The target was a transcription regulator AsnC/Lrp ligand binding domain-containing protein from unclassified Nitrososphaerota, possibly a single domain of it.

Target sequence: MPTAFVLIKCEEGEEPRIMRKLAGTDWVREVKPTVGHYDLLTKVASPSVEQLNEVIEEIHGHDKVRSTQVLLKMNEITEAA

Starting nanobody (VHH), numbered sequentially along the chain: EVQLLESGGGLVQAGDSLRLSCAASGRTFSIRLSGWFRQAPGKEREFVAAISFLGKRTYYADSVKGRFTISRDNAKNTVYLQMNSLKPEDTAIYYCAAALIYDKDAITDPDGYDYWGQGTQVTVSS

Predicted structure:
């Protein structure tokens, strides 16, 4: 199952609200607070790479999300052949 | 790593159209934002346009709005810049850029982009 981790920077103070919204989002498996520059780390996993990219773009589309970075595991995200 | 290769530059007359291409290779899944910048002789590199990975969001400098269109074809890992109604002021080296971080506060900032092509010259004569 295609899987990615997404680091999220939120507007200050919006983290709990964004966490609740992400918890209700398709293919978002986990949402956790982080320390350092980013505020949240999400695990996203979906049946296809196309759906994975769609949910990553949806995360960025929340108006209080300021930036996103996709983390790839040392193992590649493999496109289904 | 990501490699970017621009093509499609050339010499055209004012009022003409030109389409630039930027082919990406390598670990292209990590790219979240792609853009075009340009640099005229004696000037700073300036933002032209940017597009999100799925193409759902586009951004344009005011100087090119209505004349230029950014698009992408993910099957080819290629970003395009369609430049219509070209003016002599559009003369510059055009650079393709890609960002691993989609930062809404740095769309127009060259420092927000991690990978750059070598540039392609566009010359618009009057």
């Amino acid at each position: 199952m295609p899987t990615a981790f997404v680091l999220i920077k939120c507007e200050e103070g919006e983290e709990p609200r964004i966490m609740r919204k992400l918890a209700g989002t398709d293919w978002v498996r986990e949402v956790k607070p982080t320390v350092g520059h980013y505020d949240l780390l999400t695990k996203v996993a979906s049946p296809s790479v196309e759906q994975l990219n769609e949910v990553i773009e949806e995360i960025h589309g929340h108006d209080k999300v300021r930036s996103t970075q996709v983390l790839l595991k040392m193992n590649e995200i493999t496109e289904a052949a | 790593e990501v490699q970017l290769l621009e093509s499609g530059g050339g010499l055209v007359q004012a009022g003409d159209s030109l389409r630039l291409s930027c082919a990406a290779s390598g670990r292209t899944f990590s790219i979240r934002l792609s853009g075009w910048f340009r640099q005229a002789p004696g000037k700073e590199r300036e933002f032209v346009a940017a597009i999100s990975f799925l193409g759902k969001r586009t951004y344009y400098a005011d100087s090119v709005k209505g004349r230029f269109t950014i698009s992408r074809d993910n099957a080819k890992n290629t970003v395009y810049l369609q430049m219509n109604s070209l003016k002599p002021e559009d003369t510059a080296i055009y650079y393709c850029a890609a960002a691993l971080i989609y930062d809404k506060d740095a769309i127009t900032d060259p420092d927000g982009y991690d990978y750059w092509g070598q540039g392609t010259q566009v010359t618009v004569s009057s």

All structures and binding outcomes described here came from computation, not from measurement.

The first design changed leucine 54 to isoleucine, leucine 100 to histidine and aspartate 103 to phenylalanine, and was predicted to be a much weaker binder than the starting nanobody. Originally, Leu54 in CDR2 had rested against target Asn53, Glu54 and Glu57. In CDR3, Leu100 had grazed target residues 68 to 70 and Asp103 had met target Ser67. The variant could not be placed reliably on the target, and no single change could be blamed.

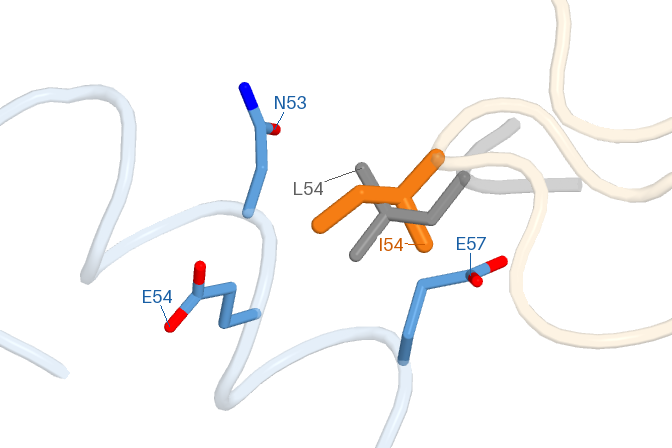
Leucine 54 to isoleucine beside target Asn53, Glu54 and Glu57, with the old side chain gray, the new one orange and target residues blue. Here and below, any dashes link polar atoms that lie close in one sampled model; the text goes by what most predictions agree on, which may be fewer bonds.

With tyrosine 102 to phenylalanine, predicted affinity stayed about where it was. Both CDR3 rings lay against target His60, and both residues formed a backbone-to-backbone hydrogen bond with target Thr68. The hydroxyl therefore appeared dispensable, but the starting nanobody remained the best design so far.

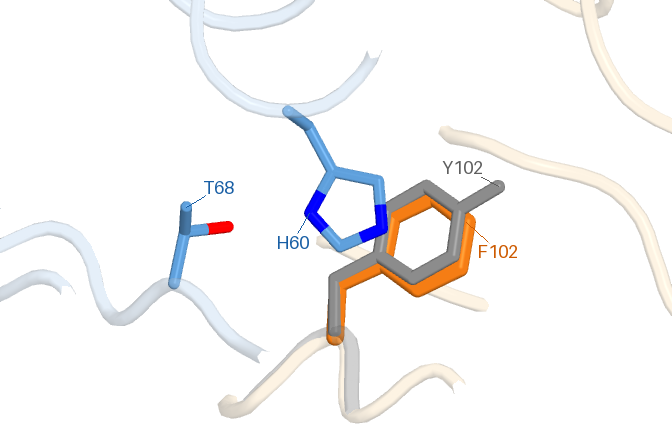
Tyrosine 102 to phenylalanine, with target His60 and Thr68.

Changing isoleucine 101 to proline lowered predicted affinity sharply. Ile101 had leaned on target Gln69, whereas the variant had no dependable binding mode. Proline restricts the backbone and may have distorted CDR3 just where its next residue paired with the target strand.

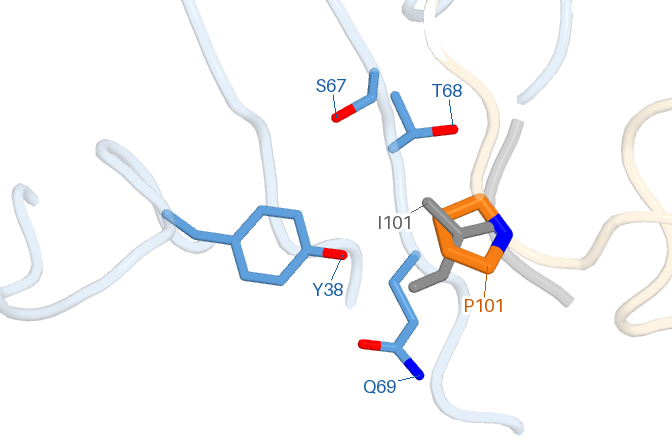
Isoleucine 101 to proline, with target Tyr38, Ser67, Thr68 and Gln69.

The leucine 54 to phenylalanine variant was predicted to bind far more weakly than the best design so far. Leu54 had sat on a polar, acidic face of the target helix, its backbone hydrogen bonded to target Glu57. No convincing complex emerged with phenylalanine, perhaps because its rigid ring was too large for that site.

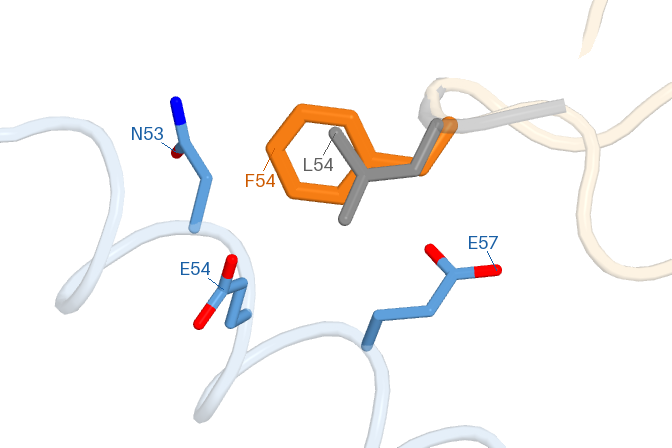
Leucine 54 to phenylalanine, with target Asn53, Glu54 and Glu57.

With lysine 56 to tyrosine, isoleucine 101 to asparagine and aspartate 105 to tryptophan, predicted affinity fell steeply. The changes removed the charges behind the salt bridges from binder Lys56 to target Glu54 and from binder Asp105 to target Arg66, along with the nonpolar side chain against target Gln69. Any of these might have mattered, and the modelled placement was too uncertain to show replacement contacts.

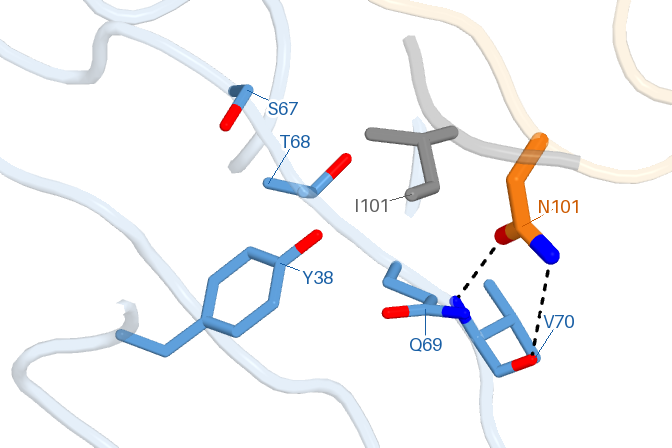
Isoleucine 101 to asparagine, with target Tyr38 and Ser67 through Val70.

Changing leucine 54 to threonine, tyrosine 102 to phenylalanine and lysine 104 to arginine raised predicted affinity, and this became the best design so far. Thr54 kept the leucine's contacts and added a hydrogen bond to target Glu57, a natural partner for a hydroxyl. The backbone of Phe102 gained a hydrogen bond to target His60. Arg104, like the lysine, bonded to the backbone of target His60, His62, Val65 and Arg66, although it no longer packed against His60 or Val65. Elsewhere, binder Phe29 reached target Leu52, and binder Lys56 lost its salt bridge. The new hydrogen bonds plausibly helped, but the gain could not be assigned to one change.

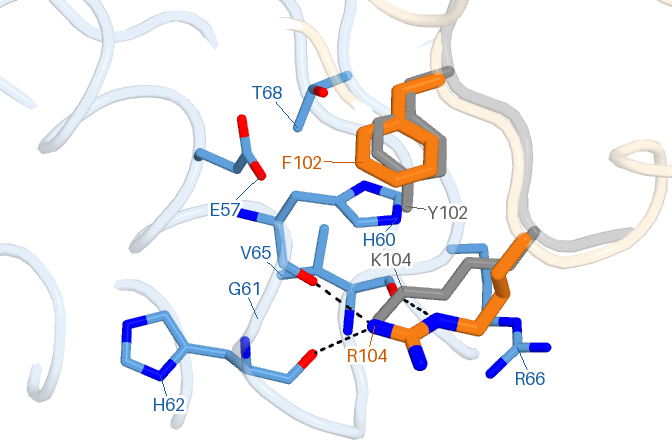
Lysine 104 to arginine and tyrosine 102 to phenylalanine, with target Glu57, His60, His62, Val65, Arg66 and Thr68.

The threonine 54 to phenylalanine variant was predicted to be a much weaker binder than the best design so far. It gave up the hydroxyl that had bonded to target Glu57 and yielded no trustworthy complex. Phenylalanine had now been unfavorable here in two backgrounds, consistent with a poor fit for a large ring.

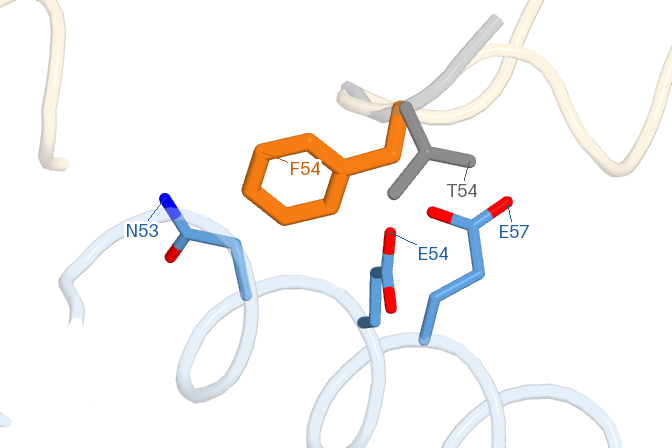
Threonine 54 to phenylalanine, with target Asn53, Glu54 and Glu57.

With phenylalanine 53 to serine, predicted affinity rose. The CDR2 ring had simply rested against target Asn53. Serine hydrogen bonded to that residue through both backbone and side chain, and also to target Glu57. A small hydroxyl thus seemed to suit this polar patch better than a hydrophobic ring. The change was carried forward with Thr54, Phe102 and Arg104.

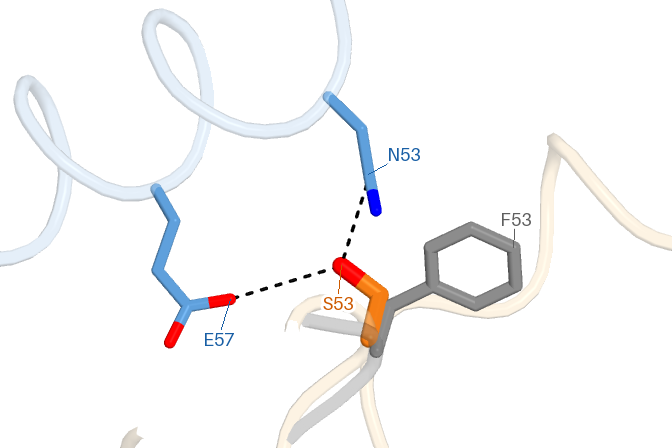
Phenylalanine 53 to serine, with target Asn53 and Glu57.

Changing lysine 56 to tyrosine greatly lowered predicted affinity and left the binder's position unresolved. By then Lys56 had only brushed target Glu54 and Glu57, so its contacts did not explain so large an effect.

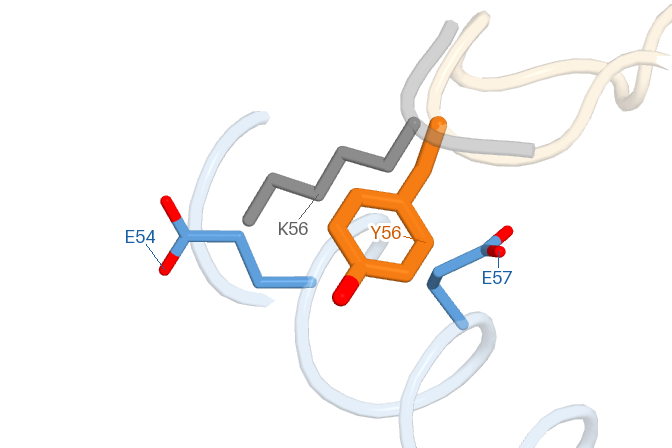
Lysine 56 to tyrosine, with target Glu54 and Glu57.

The variant combining threonine 54 to histidine, lysine 56 to histidine and arginine 104 to tryptophan was predicted to bind far more weakly than the best design so far. No reliable arrangement was found. Tryptophan was unlikely to reproduce the hydrogen bonds from Arg104 to the backbone of target His60, His62 and Val65, and histidine put another ring at binder position 54, but these effects were not separated.

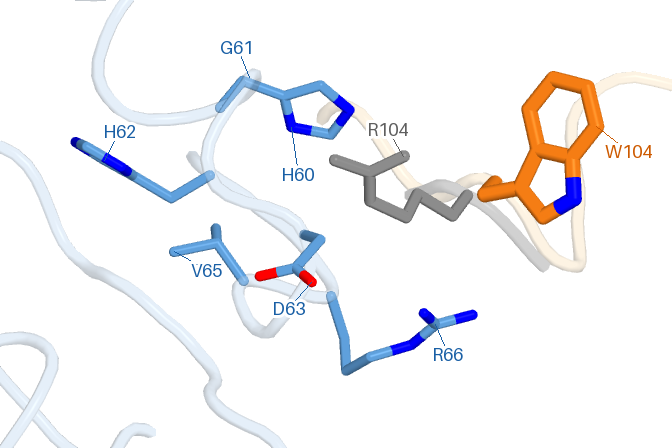
Arginine 104 to tryptophan, overlaid on the earlier design's pose, with target His60 through Asp63, Val65 and Arg66.

With phenylalanine 29 to serine, arginine 32 to tryptophan and phenylalanine 102 to tyrosine, predicted affinity dropped markedly, and the complex became uncertain. In CDR1, Phe29 had covered a largely nonpolar patch formed by target Val49, Leu52, Asn53, Ile56, Val70 and Lys73, which serine was too small to span. Arg32 had hydrogen bonded to target Asn53. Because tyrosine had been tolerated earlier at binder position 102, the CDR1 changes were the likelier causes.

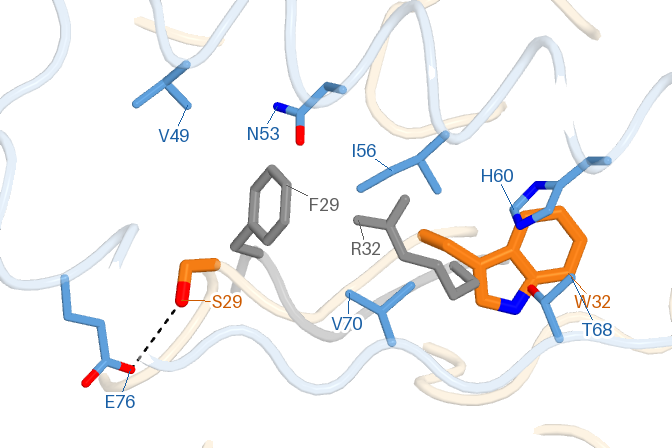
Phenylalanine 29 to serine and arginine 32 to tryptophan, with target Val49, Asn53, Ile56, His60, Thr68 and Val70.

Changing arginine 32 to tyrosine alone reduced predicted affinity substantially, with no credible docked structure. Arg32 had lain along target Ile56 and Val70 while bonding to target Asn53. A stiff aromatic side chain probably could not match that combination of flexible nonpolar stem and polar tip.

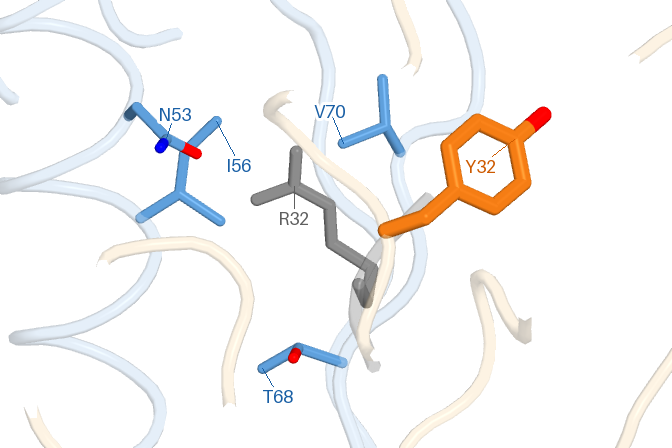
Arginine 32 to tyrosine, superimposed on the earlier design's pose, with target Asn53, Ile56, Thr68 and Val70.

The threonine 54 to leucine variant was predicted to be a far weaker binder than the best design so far, and could not be positioned with confidence. Restoring the original residue removed the hydroxyl that bonded to target Glu57. Leucine had been accommodated in the starting nanobody, so the size of the loss suggested a dependence on the other changes, possibly the neighboring binder Ser53.

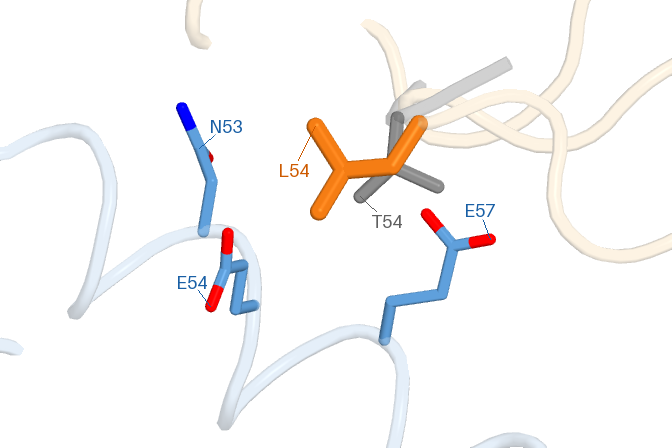
Threonine 54 to leucine, with target Asn53, Glu54 and Glu57.

With arginine 32 to methionine, serine 53 to isoleucine and aspartate 105 to glutamate, predicted affinity fell a long way. Methionine and isoleucine could not supply the side-chain hydrogen bonds that binder Arg32 and Ser53 had made to target Asn53, or that the serine had made to target Glu57. Glutamate kept the charge that had paired with target Arg66, but lengthened its reach. Without a dependable model of the complex, the lost hydrogen bonds remained only a likely explanation.

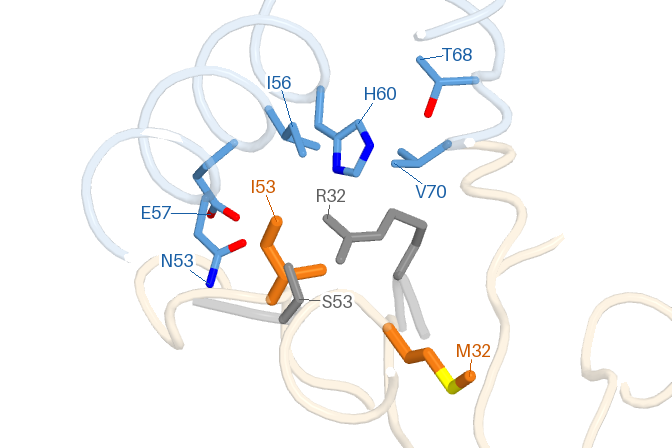
Serine 53 to isoleucine and arginine 32 to methionine, with target Asn53, Ile56, Glu57, His60, Thr68 and Val70.

Changing lysine 56 to phenylalanine, arginine 57 to tyrosine and arginine 104 to lysine increased predicted affinity, and all three changes were kept. In CDR2, Tyr57 traded the arginine's salt bridge with target Glu57 for packing against target Glu57 and His60. Lys104 preserved the bonds to the target backbone and regained contact with target His60 and Val65. Binder Ser53 shifted its backbone hydrogen bond from target Asn53 to Glu57 and lost its side-chain bond to the latter. Added packing around target His60 may have contributed, although no change was isolated. Phe56 only skimmed target Glu57, and the contacts did not reveal why it was tolerated here when tyrosine alone had not been.

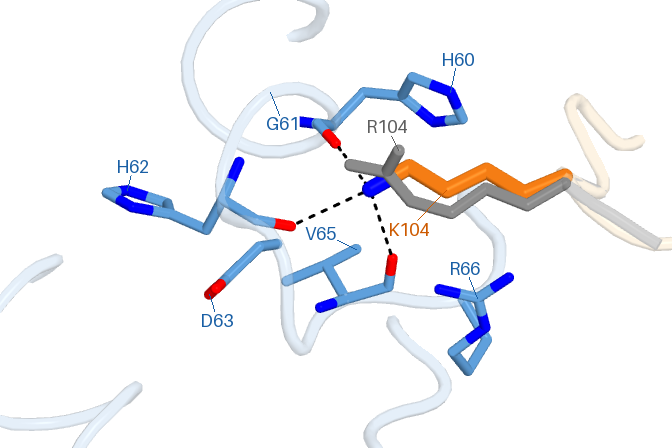
Arginine 104 to lysine, with target His60 through Asp63, Val65 and Arg66.

The variant with serine 52 to arginine, isoleucine 101 to leucine and phenylalanine 102 to tyrosine was predicted to bind much more weakly than the best design so far. It had no well-defined placement. Ser52 in CDR2 had hydrogen bonded to target Glu57, and arginine, despite its complementary charge, may have been too long for that space. Leucine could also have disturbed the contact with target Gln69.

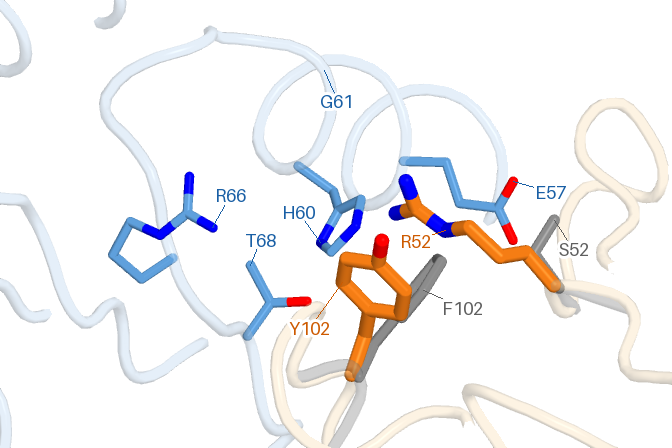
Phenylalanine 102 to tyrosine and serine 52 to arginine, laid onto the earlier design's pose, with target Glu57, His60, Gly61, Arg66 and Thr68.

With phenylalanine 29 to tryptophan, phenylalanine 102 to leucine and aspartate 105 to asparagine, predicted affinity declined steeply. Trp29 lay along target Val70, Leu71, Leu72 and Lys73, abandoning target helix residues Val49, Leu52, Asn53 and Ile56. Leu102 retained the phenylalanine's contacts, but neutral Asn105 lost the salt bridge and scarcely reached target Arg66. Binder Arg32 and Ser53 lost their hydrogen bonds to target Asn53, and binder Thr54 left target Glu54. New bonds from binder Arg32 to target Glu57 and Thr68, and from binder Tyr57 to the backbone of target Glu57, evidently did not compensate.

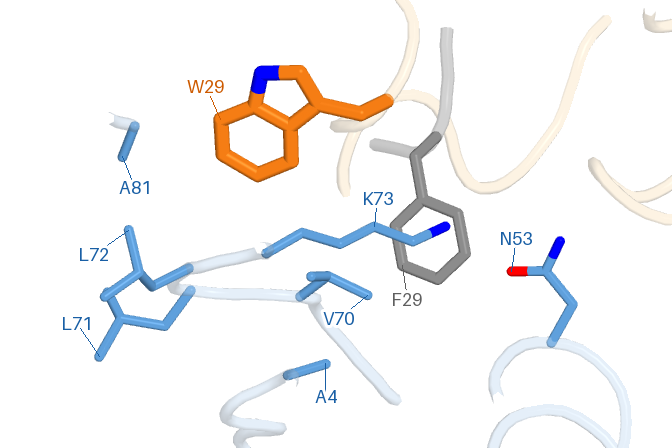
Phenylalanine 29 to tryptophan, with target Ala4, Asn53 and Val70 through Lys73.

Changing phenylalanine 29 to serine, tyrosine 57 to arginine and lysine 104 to leucine lowered predicted affinity greatly and gave no reliable complex. The changes removed the ring covering the nonpolar target patch, the ring against target Glu57 and His60, and the amine that bonded to the target backbone. Arginine had been tolerated earlier at binder position 57, which made the other two changes more suspect.

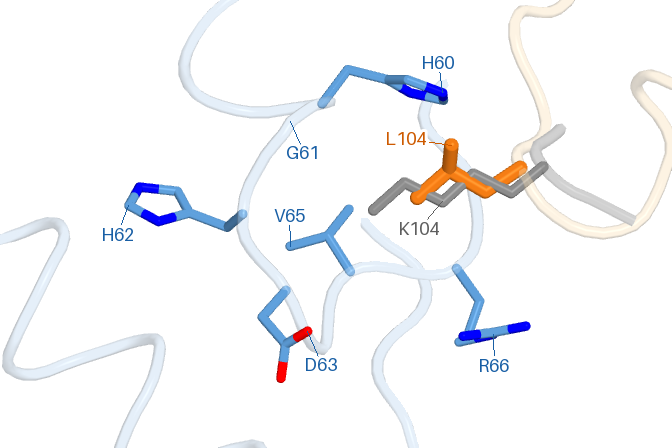
Lysine 104 to leucine, with target His60 through Asp63, Val65 and Arg66.

The best design overall was the one that introduced Phe56 and Tyr57 and restored Lys104, while retaining Ser53, Thr54 and Phe102. It was predicted to bind far more strongly than the starting nanobody, with a confidently modelled interface.

Final sequence: EVQLLESGGGLVQAGDSLRLSCAASGRTFSIRLSGWFRQAPGKEREFVAAISSTGFYTYYADSVKGRFTISRDNAKNTVYLQMNSLKPEDTAIYYCAAALIFDKDAITDPDGYDYWGQGTQVTVSS

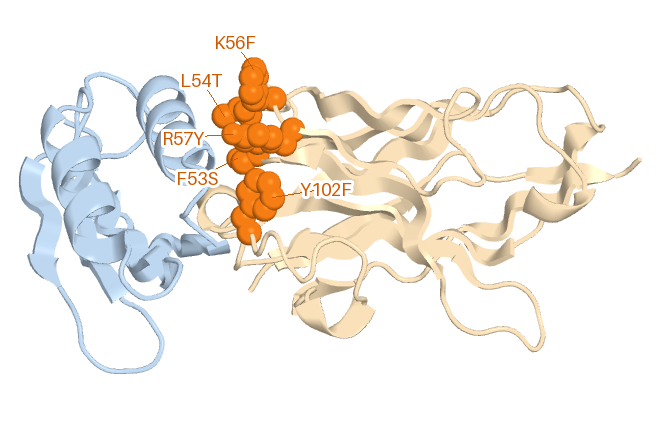
The whole final complex, with the target pale blue, the binder pale orange and side chains that differ from the start as orange spheres.

Taken together, the predictions favored a binder that gripped both the target helix and the nearby strand. In CDR1, they favored phenylalanine at position 29, over the patch around target Val49, Leu52, Ile56 and Val70, and arginine at 32, bonding to target Asn53. In CDR2, they favored small hydroxyl side chains at positions 52, 53 and 54, facing target Asn53 and Glu57, with tyrosine at 57 reaching target His60. In CDR3, they favored isoleucine at 101 against target Gln69 and an aromatic residue at 102 beside target His60, its backbone paired with target Thr68. Position 104 was best served by lysine or arginine, donating hydrogen bonds to the target backbone, and position 105 by aspartate, opposite target Arg66.

The single changes that the predictions argued against were tyrosine at binder positions 32 and 56, proline at 101, phenylalanine at 54, and a return to leucine at 54 in the improved binder. Serine or tryptophan at 29, nonpolar side chains at 104 and replacements of Asp105 also appeared only in designs with weaker predicted binding, but always alongside other changes, so those cautions were less certain.